# Recognition of a mixed greasy and charged surface by a three-helix minibinder

Target, a sugar ABC transporter ATPase from Burkholderiaceae (possibly one domain of it): MKRFLLLLPAALLAACGSAPSSDSAASGSAPMIYVSSARPAHAIANCLDSRLSGTEQSQHNGVTDITVGSRSYFVTLTPSGGGSVVKVVRGTGSEPAEEAMRFAIARCVI

Starting binder, a minibinder of 76 residues: DEEIRYIIILIRYLDEYENEKSDEKMLKIVKKIILEIVKEFLKKNPKSKPLTIIFSILFGGDDKEAQKEIQKILFS

Computed backbone of the complex, before any changes:
């Protein structure tokens, strides 16, 4: 019996270790918010800019990226069917508090 | 449609309160009130996209108890 084959069952590592904990969440962890909105990206971006401090916006290929605070949250607005797909990823900062951020997103996206 | 409007009005009042002085305990209390409103309306209209969007924004990922409650309503 080959002990090396038993090591490969412990290769649950190959399935498990590569996906969840890792950099496979390419820009960090799973998104904090991921929703479809009927509002166009420019309306959402303007709303967030007016309600949140320290926003920086940029655009590439029709996609709007918004950084909130000092890398506290990263918002991506992707045009889709007359509305937008809204993705929010947590960064390393703590301002604003997550609950305050969630209410700001709700206000601007609904 | 009126249900969504009530939730939007509530979020607006919170937003004004937050600009003055945020209190995380108050936010959590209001978040619980919104959850009960969302649950009640989803029982009547489980395919409401606006309500599921509101829930996803406010309770996504971090409130596993709330997610279990909503999933029971949606998948029951």

## The site on the target

Everything here, structures and binding outcomes alike, is computed; no assay stands behind it.

The binder sits against a target helix that offers both grease and charge. Phe103, Ala106 and Val109 are nonpolar, while Glu99, Arg102 and Arg107 carry charge. Beside this helix lie Ile33 and Val35 on a strand, Arg51 on another helix, and Ile110 in a loop.

In the starting model, binder helix 1 brings Ile11 and Leu14 to the target's Phe103, and Asp15 forms salt bridges with Arg51 and Arg107. On helix 2, Lys31 pairs with the target's Glu99, and Ile34 meets Phe103. Helix 3 supplies Ile53, Ile54, Ile57 and Leu58, and the loop after it holds Gly60 and Asp62. This design is the first baseline. Each trial changes the current baseline, which is replaced only when a trial improves on it.

## Helix 3 over Phe103

Trial 1 combines Leu27→Phe + Leu58→Glu. The pair is predicted to destabilize the complex severely, and the baseline stays. In the baseline, Leu27 on helix 2 touches the target's Glu99 and Phe103, while Leu58 on helix 3 rests against Arg102 and Phe103. The model finds no dependable placement for the variant, so its new contacts cannot be read. A charged Glu58 probably suits the aromatic Phe103 poorly, but the pair does not separate its effect from that of Phe27.

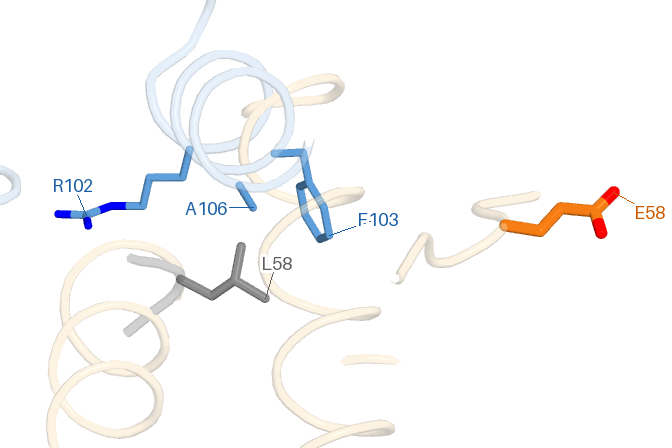
Leu58→Glu in trial 1, laid onto the earlier design's pose, with the old side chain gray, the new one orange and the target's Arg102, Phe103 and Ala106 blue. Dashes in these pictures mark polar contacts in a single prediction; the discussion ignores those that don't recur across predictions.

Trial 2 makes a single mutation, Leu58→Ser. Predicted affinity decreases sharply, and the baseline is kept. Leu58 gives the target's Phe103 and Arg102 a sizeable nonpolar partner; serine is short and polar. Again the variant has no reliable modelled pose. Because nothing else changes, the loss can be assigned to this position, and the likely reason is the missing greasy bulk.

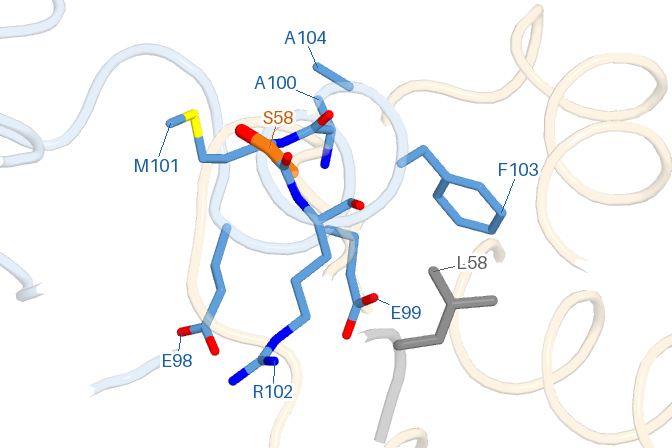
Leu58→Ser in trial 2, laid onto the earlier design's pose, beside the target's helix from Glu98 to Ala104.

Trial 3 joins Ile54→Leu + Leu58→Tyr. The modelled interaction gets far weaker, so neither mutation is carried forward. Ile54 touches the target's Ile110 in the baseline, one helix position away from where Leu58 meets Arg102 and Phe103. Both replacements are large, yet the model cannot settle the variant on the target. Tyrosine's rigid ring may be too big for the space that leucine fills, although the change at position 54 could share the blame.

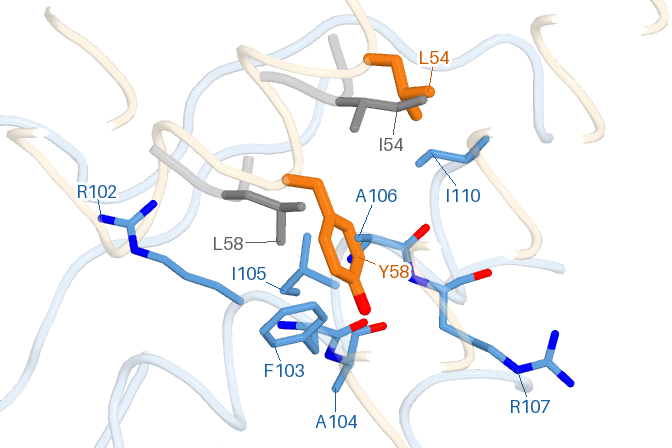
Ile54→Leu and Leu58→Tyr in trial 3, laid onto the earlier design's pose, with target residues including Arg102, Phe103, Ala106 and Ile110.

## The loop after helix 3, and position 58 again

Trial 4 tests Gly60→Trp. The variant is predicted to bind more weakly, and the baseline stands. Gly60 lies in the loop after helix 3, where its backbone hydrogen-bonds to the target's Arg102. Trp60 keeps that bond, so the cost appears elsewhere: Asp62 loses its salt bridge with the target's Arg90 and comes near Glu99, a like charge. Lys31 also loses its packing against Glu99, while Lys28 gains some. The poorer charge pairing of Asp62 is a plausible reason for the decline.

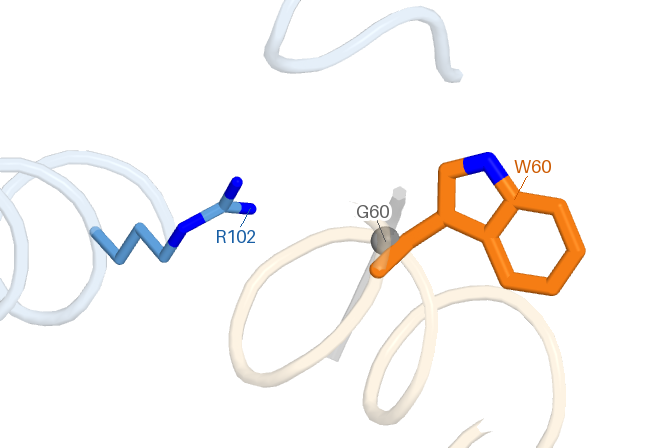
Gly60→Trp in trial 4, with the target's Arg102.

Trial 5 combines Ile34→Met + Leu58→Ala. This pair is expected to reduce affinity greatly, and the baseline does not change. Ile34 on helix 2 and Leu58 on helix 3 both lean on the target's Phe103. With both altered, no trustworthy pose emerges. Alanine is nonpolar but small, so it probably leaves part of Phe103 uncovered; how much Met34 adds to the loss remains open.

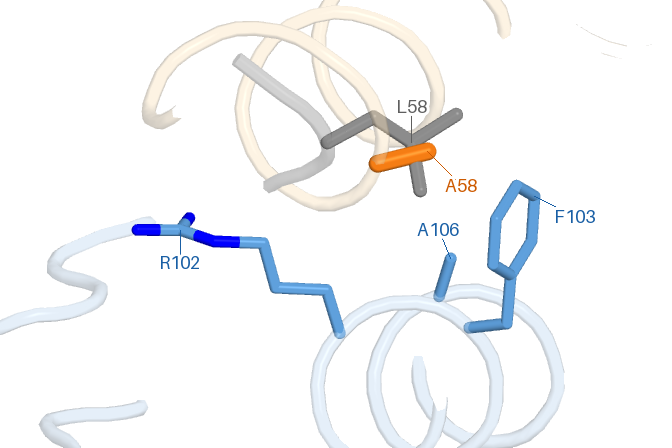
Leu58→Ala in trial 5, with the target's Arg102, Phe103 and Ala106.

## Helix 1 beside Arg107 and Arg51

Trial 6 tests Ile11→Thr. The modelled interaction gets stronger, and Thr11 joins the baseline. Ile11 on helix 1 touches the target's Phe103, Ala106 and Arg107; Thr11 keeps only Arg107. Around it, Leu14 extends to Ala106 and Arg107, and Glu18 gains a salt bridge with Arg51. Arg12 no longer sits near the like-charged Arg107, although Ile8 gives up Ile110. The smaller side chain may allow helix 1 to settle with better-matched charges.

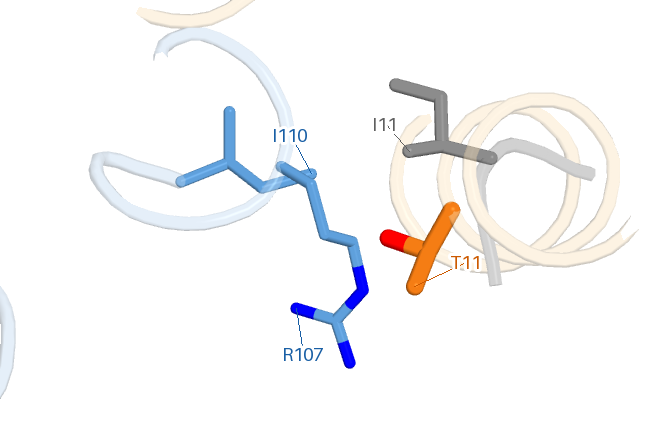
Ile11→Thr in trial 6, with the old binder laid onto the new pose beside the target's Arg107 and Ile110.

Trial 7 combines Thr11→Ile + Ile53→Gln. The double mutant is predicted to bind more weakly, so Thr11 and Ile53 remain. Ile11 touches the target's Ala106 and Arg107. On helix 3, Ile53 had rested on Val35; the side chain of Gln53 instead hydrogen-bonds to the backbone of Ser36. The binder shifts, Leu14 loses Ala106 and Arg107, and Ile57 exchanges Arg102 for Ile110. The new hydrogen bond apparently does not repay the lost nonpolar packing, but the two mutations cannot be judged apart.

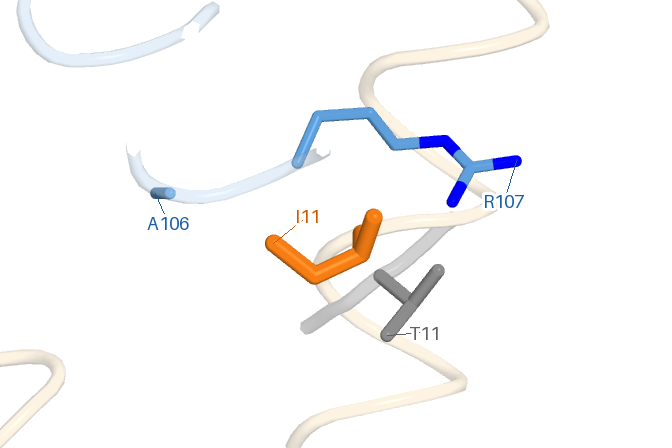
Thr11→Ile in trial 7, with the old binder laid onto the new pose beside the target's Ala106 and Arg107.

Trial 8 makes the mutation Asp15→Gln. It is predicted to destabilize the complex, and Asp15 stays. Asp15 sits on helix 1 between two positive target residues, Arg51 and Arg107, and forms salt bridges with both. Gln15 still packs against Arg107, but it has no charge and neither salt bridge survives. Losing a negative charge between two arginines is the simplest explanation.

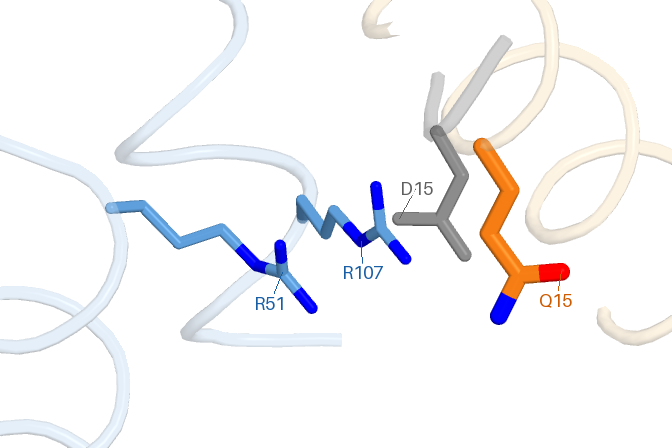
Asp15→Gln in trial 8, with the target's Arg51 and Arg107.

## Helix 2 beside Glu99

Trial 9 pairs Val30→Ile + Lys31→Tyr. Predicted affinity decreases, and both original residues are retained. On helix 2, Val30 touches the target's Phe103, while Lys31 packs on Glu99 and Phe103 and makes a salt bridge with Glu99. Ile30 has no lasting contact. Tyr31 covers Glu99, Arg102 and Phe103 but cannot pair with the acid's charge. Helix 1 is affected too, as Glu18 loses its salt bridge with Arg51 and Leu14 gives up Ala106 and Arg107. The lost charge pairing probably matters, though the share of each mutation is unknown.

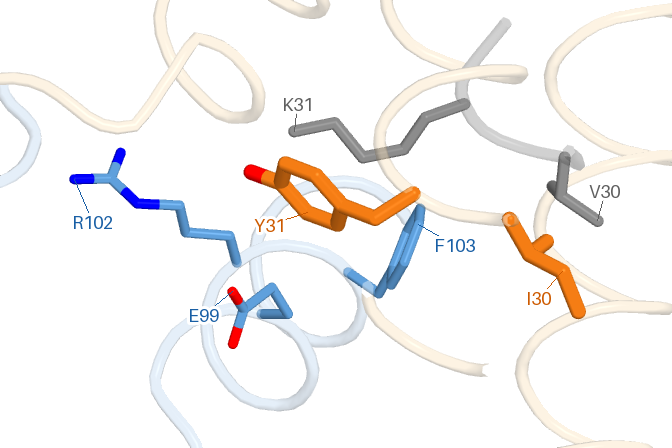
Val30→Ile and Lys31→Tyr in trial 9, with the target's Glu99, Arg102 and Phe103.

## Helix 3 between the strand and the helix

Trial 10 joins Ile53→Met + Leu58→Ile. The variant is predicted to bind more tightly, and both mutations enter the baseline. Ile53 touches the target's Val35; the longer Met53 also reaches Ser37 and Val109. Ile58 keeps Phe103 and Ala106 but releases Arg102. Elsewhere, Ile7 and Leu14 pick up Ile110, and Tyr17 packs on Glu99. Met53's added nonpolar reach is a likely contributor, but the gain belongs to the pair.

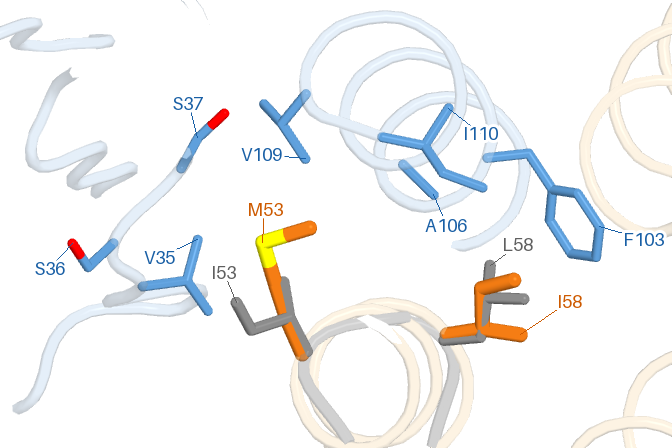
Ile53→Met and Leu58→Ile in trial 10, with target residues including Val35, Ser37, Phe103, Ala106 and Val109.

Trial 11 tests Ile54→Tyr. It is predicted to weaken binding severely, and Ile54 is kept. In the current baseline, Ile54 nestles against the target's Ala106 and Ile110. Tyr54 retains Ile110 but loses Ala106, and on helix 1 Leu14 loses Ile110 while Asp15 no longer packs against Arg107. A bulky ring bearing a polar group is probably a poor fit beside the small Ala106.

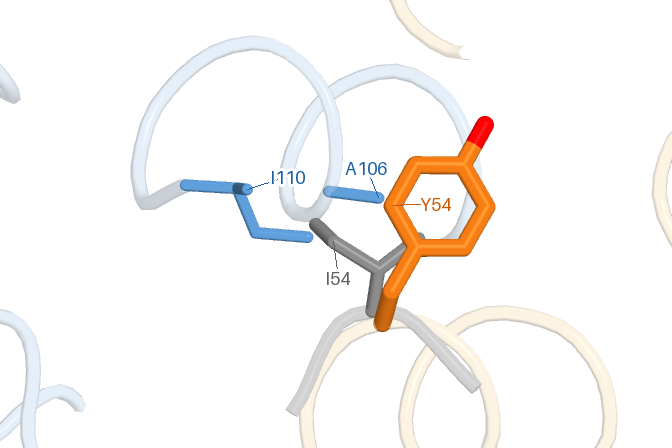
Ile54→Tyr in trial 11, with the target's Ala106 and Ile110.

Trial 12 makes the conservative mutation Ile57→Leu. The modelled interaction gets weaker, and the baseline holds. Ile57 lies between the target's strand and helix, touching Ile33, Val35, Arg102, Ile105 and Ala106, while its backbone hydrogen-bonds to Arg102. Leu57 keeps the bond but loses the packing on Arg102 and Ile105. Met53 also gives up Ser37, and Ile54 gives up Ala106, while the backbone of Ser56 gains a bond to Arg102. Leucine and isoleucine are equally greasy, so the difference probably lies in their shapes.

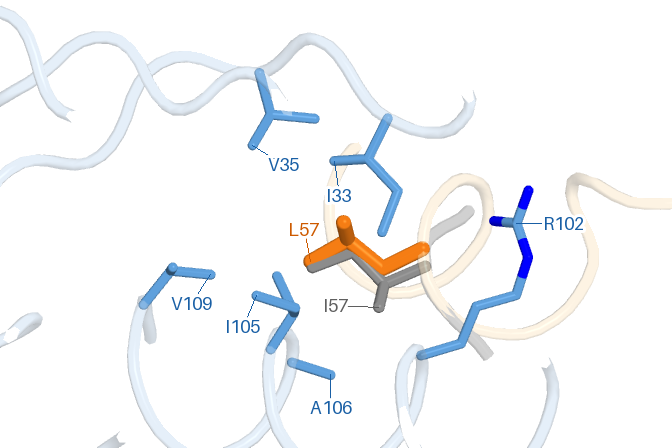
Ile57→Leu in trial 12, with target residues including Ile33, Val35, Arg102, Ile105 and Ala106.

## Helix 1 and the glycine loop

Trial 13 combines Leu14→Phe + Glu18→Asp. The pair is expected to reduce affinity greatly, and neither mutation is adopted. Leu14 touches the target's Phe103, Ala106, Arg107 and Ile110, and Phe14 touches the same residues. Asp18 likewise preserves Glu18's salt bridge with Arg51. The visible losses are Asp15's packing on Arg107 and Ile54's contact with Ala106. These contacts do not account for so large a drop, and the pair leaves its source unresolved.

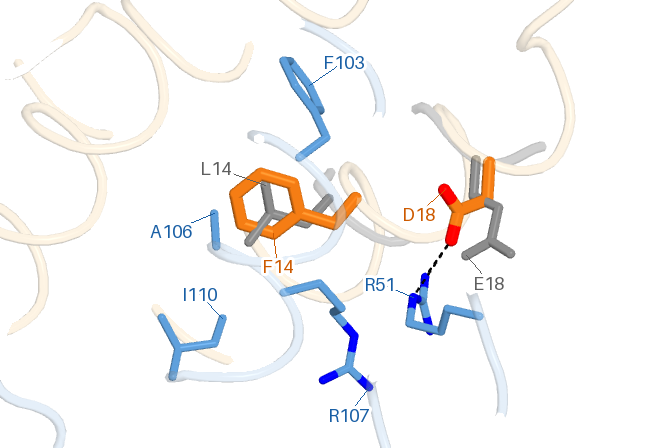
Leu14→Phe and Glu18→Asp in trial 13, with the target's Arg51, Phe103, Ala106, Arg107 and Ile110.

Trial 14 tests Gly61→Asp. The variant is predicted to bind more weakly, and Gly61 remains. This loop glycine only grazes the target's Glu98 and Arg102. Asp61 makes no lasting contact, while neighbouring Asp62 comes close to the like-charged Glu98 and Leu14 loses Ile110. Extra negative charge near an acidic patch is a reasonable suspect.

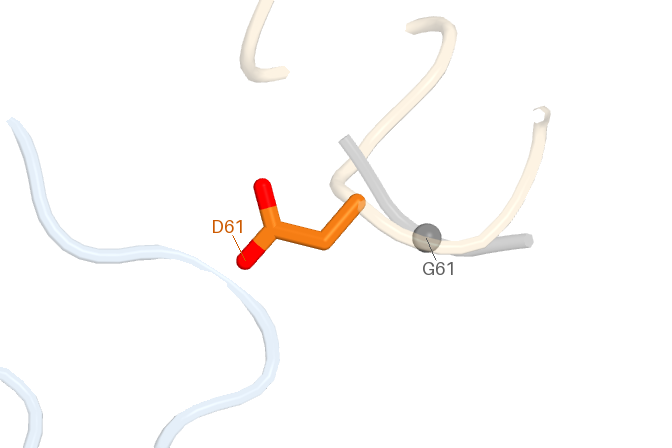
Gly61→Asp in trial 14, with the old binder laid onto the new pose and no target residue close enough to be drawn.

Trial 15 places a neutral side chain at the same position, Gly61→Gln. Predicted affinity decreases here too, and the glycine is kept. Gln61 makes only a marginal contact with the target's Leu12. The whole binder shifts, and Glu18 loses its salt bridge with Arg51. A larger residue in this loop may disturb the fit without earning a useful contact of its own.

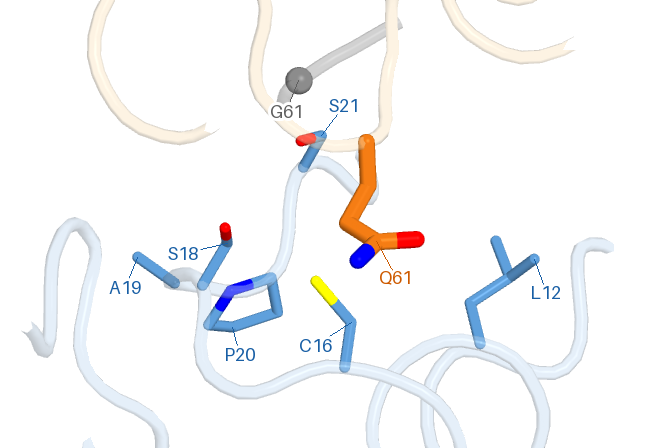
Gly61→Gln in trial 15, with the old binder laid onto the new pose beside target residues including Leu12, Cys16 and Pro20.

Trial 16 joins Glu18→Gln + Ile57→Ser. Together they are predicted to destabilize the complex severely, so the baseline is unchanged. Glu18 pairs with the target's Arg51, and Ile57 fills the nonpolar space around Ile33, Val35, Ile105 and Ala106. The model offers no dependable pose for the variant. Gln18 removes a charge and Ser57 removes greasy bulk; either could hurt, and this trial cannot divide the loss between them.

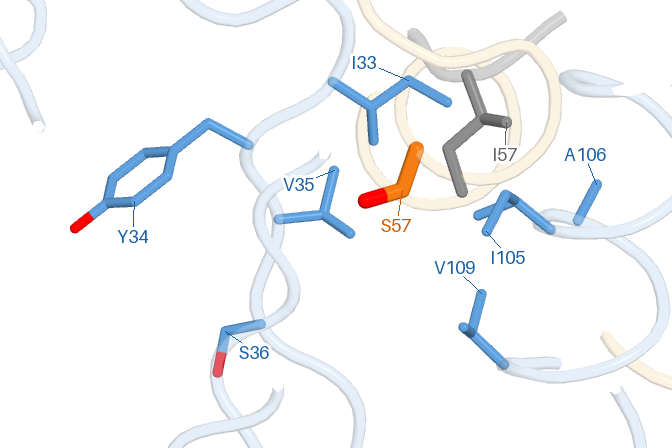
Ile57→Ser in trial 16, laid onto the earlier design's pose, with target residues including Ile33, Val35, Ile105 and Ala106.

Trial 17 changes position 18 alone, Glu18→Met. The modelled interaction gets much weaker, and Glu18 stays. Met18 packs on the target's Ala100 and Phe103 but can form no salt bridge with Arg51. The binder moves: Met53 gains Ile110, while Leu14 loses it and Ile54 loses Ala106. New nonpolar contact seems a poor exchange for the charge pair.

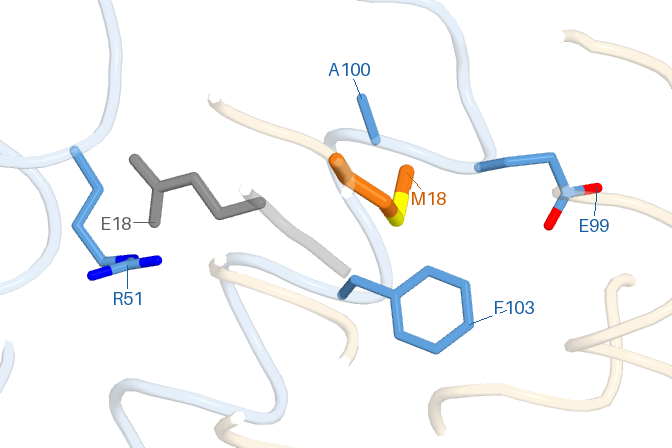
Glu18→Met in trial 17, with the target's Arg51, Glu99, Ala100 and Phe103.

## The edge of helix 2 and the chain end

Trial 18 tests Leu27→Gln. It is predicted to stabilize the complex, and Gln27 is carried forward. Leu27 touched the target's Glu99 and Phe103 in the starting model, but it has no steady contact in the current baseline, and neither does Gln27. No other contact changes, so the interface does not explain the gain.

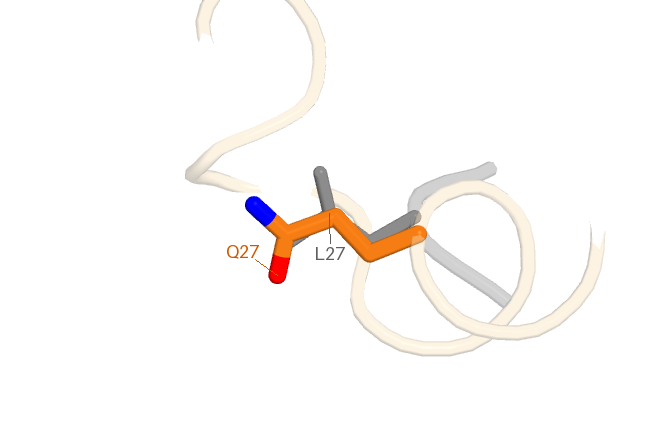
Leu27→Gln in trial 18, with no target residue close enough to be drawn.

Trial 19 combines Ile58→Val + Ser76→Gln. Predicted affinity is essentially unchanged, and the baseline is retained. Val58 still packs on the target's Phe103 but loses Ala106. Residue 76, at the end of the chain, has no steady target contact before or after. Valine is only slightly smaller than isoleucine and equally nonpolar, which may be why so little changes.

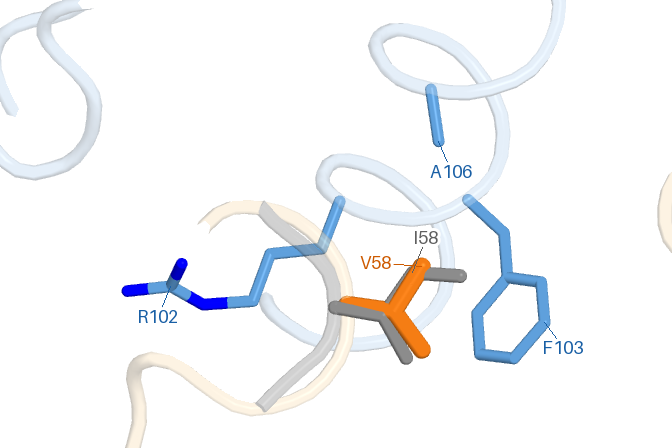
Ile58→Val in trial 19, with the target's Arg102, Phe103 and Ala106.

## The resulting complex

The best design is the one reached with Gln27. It differs from the start by Ile11→Thr, Leu27→Gln, Ile53→Met and Leu58→Ile, and it is predicted to bind far more tightly than the starting design.

Final binder: DEEIRYIIILTRYLDEYENEKSDEKMQKIVKKIILEIVKEFLKKNPKSKPLTMIFSIIFGGDDKEAQKEIQKILFS

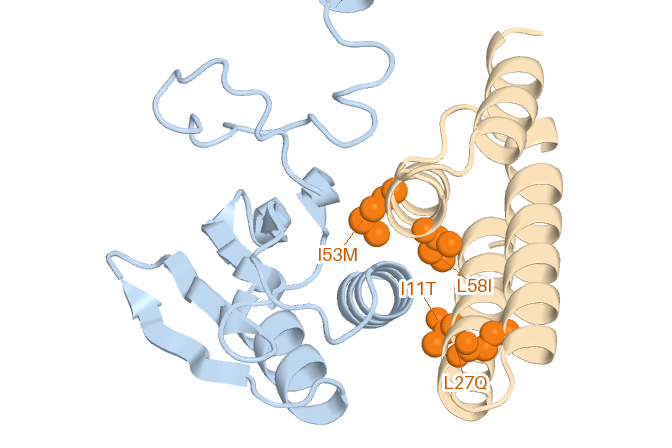
The whole final complex, with the target pale blue, the binder pale orange and the side chains that differ from the start shown as orange spheres.

## What this target wants from a binder

The predictions favor a nonpolar helix 3 set between the target's strand and helix. Position 58 needs a mid-sized aliphatic side chain against Phe103. Leucine and isoleucine both serve, and valine appears tolerable. Serine alone is strongly disfavored; glutamate, tyrosine and alanine also fared badly, though each arrived with a second mutation. Position 57 favors isoleucine over leucine, and serine did poorly in a pair. At position 54, isoleucine suits the space by Ala106 and Ile110, where tyrosine does not. Methionine at position 53 looks promising for its reach to Val35, Ser37 and Val109, but it was tested only alongside Ile58.

Helix 1 should present negative charge to the target's arginines. Asp15 serves Arg51 and Arg107, and replacing it with neutral glutamine is predicted to cost affinity. Glu18 serves Arg51, and methionine there is strongly disfavored even though it gains nonpolar contacts. Threonine is favored over isoleucine at position 11 beside Arg107. Leu14 spans Phe103, Ala106, Arg107 and Ile110; phenylalanine was tried only with Asp18, so its own effect is uncertain.

On helix 2, Lys31 complements the target's Glu99, and Ile34 covers Phe103. The pairs that altered these positions fared worse without isolating either one. Gln27 is favored for reasons the contacts do not reveal.

In the loop, the predictions favor glycine at positions 60 and 61. Tryptophan at the first, and aspartate or glutamine at the second, all weaken the modelled complex. The broad lesson is to match grease with grease of the right size, to answer each target charge with its opposite, and to be wary of bulk where a small residue already fits. A new contact is no guarantee of a gain if it displaces a better one.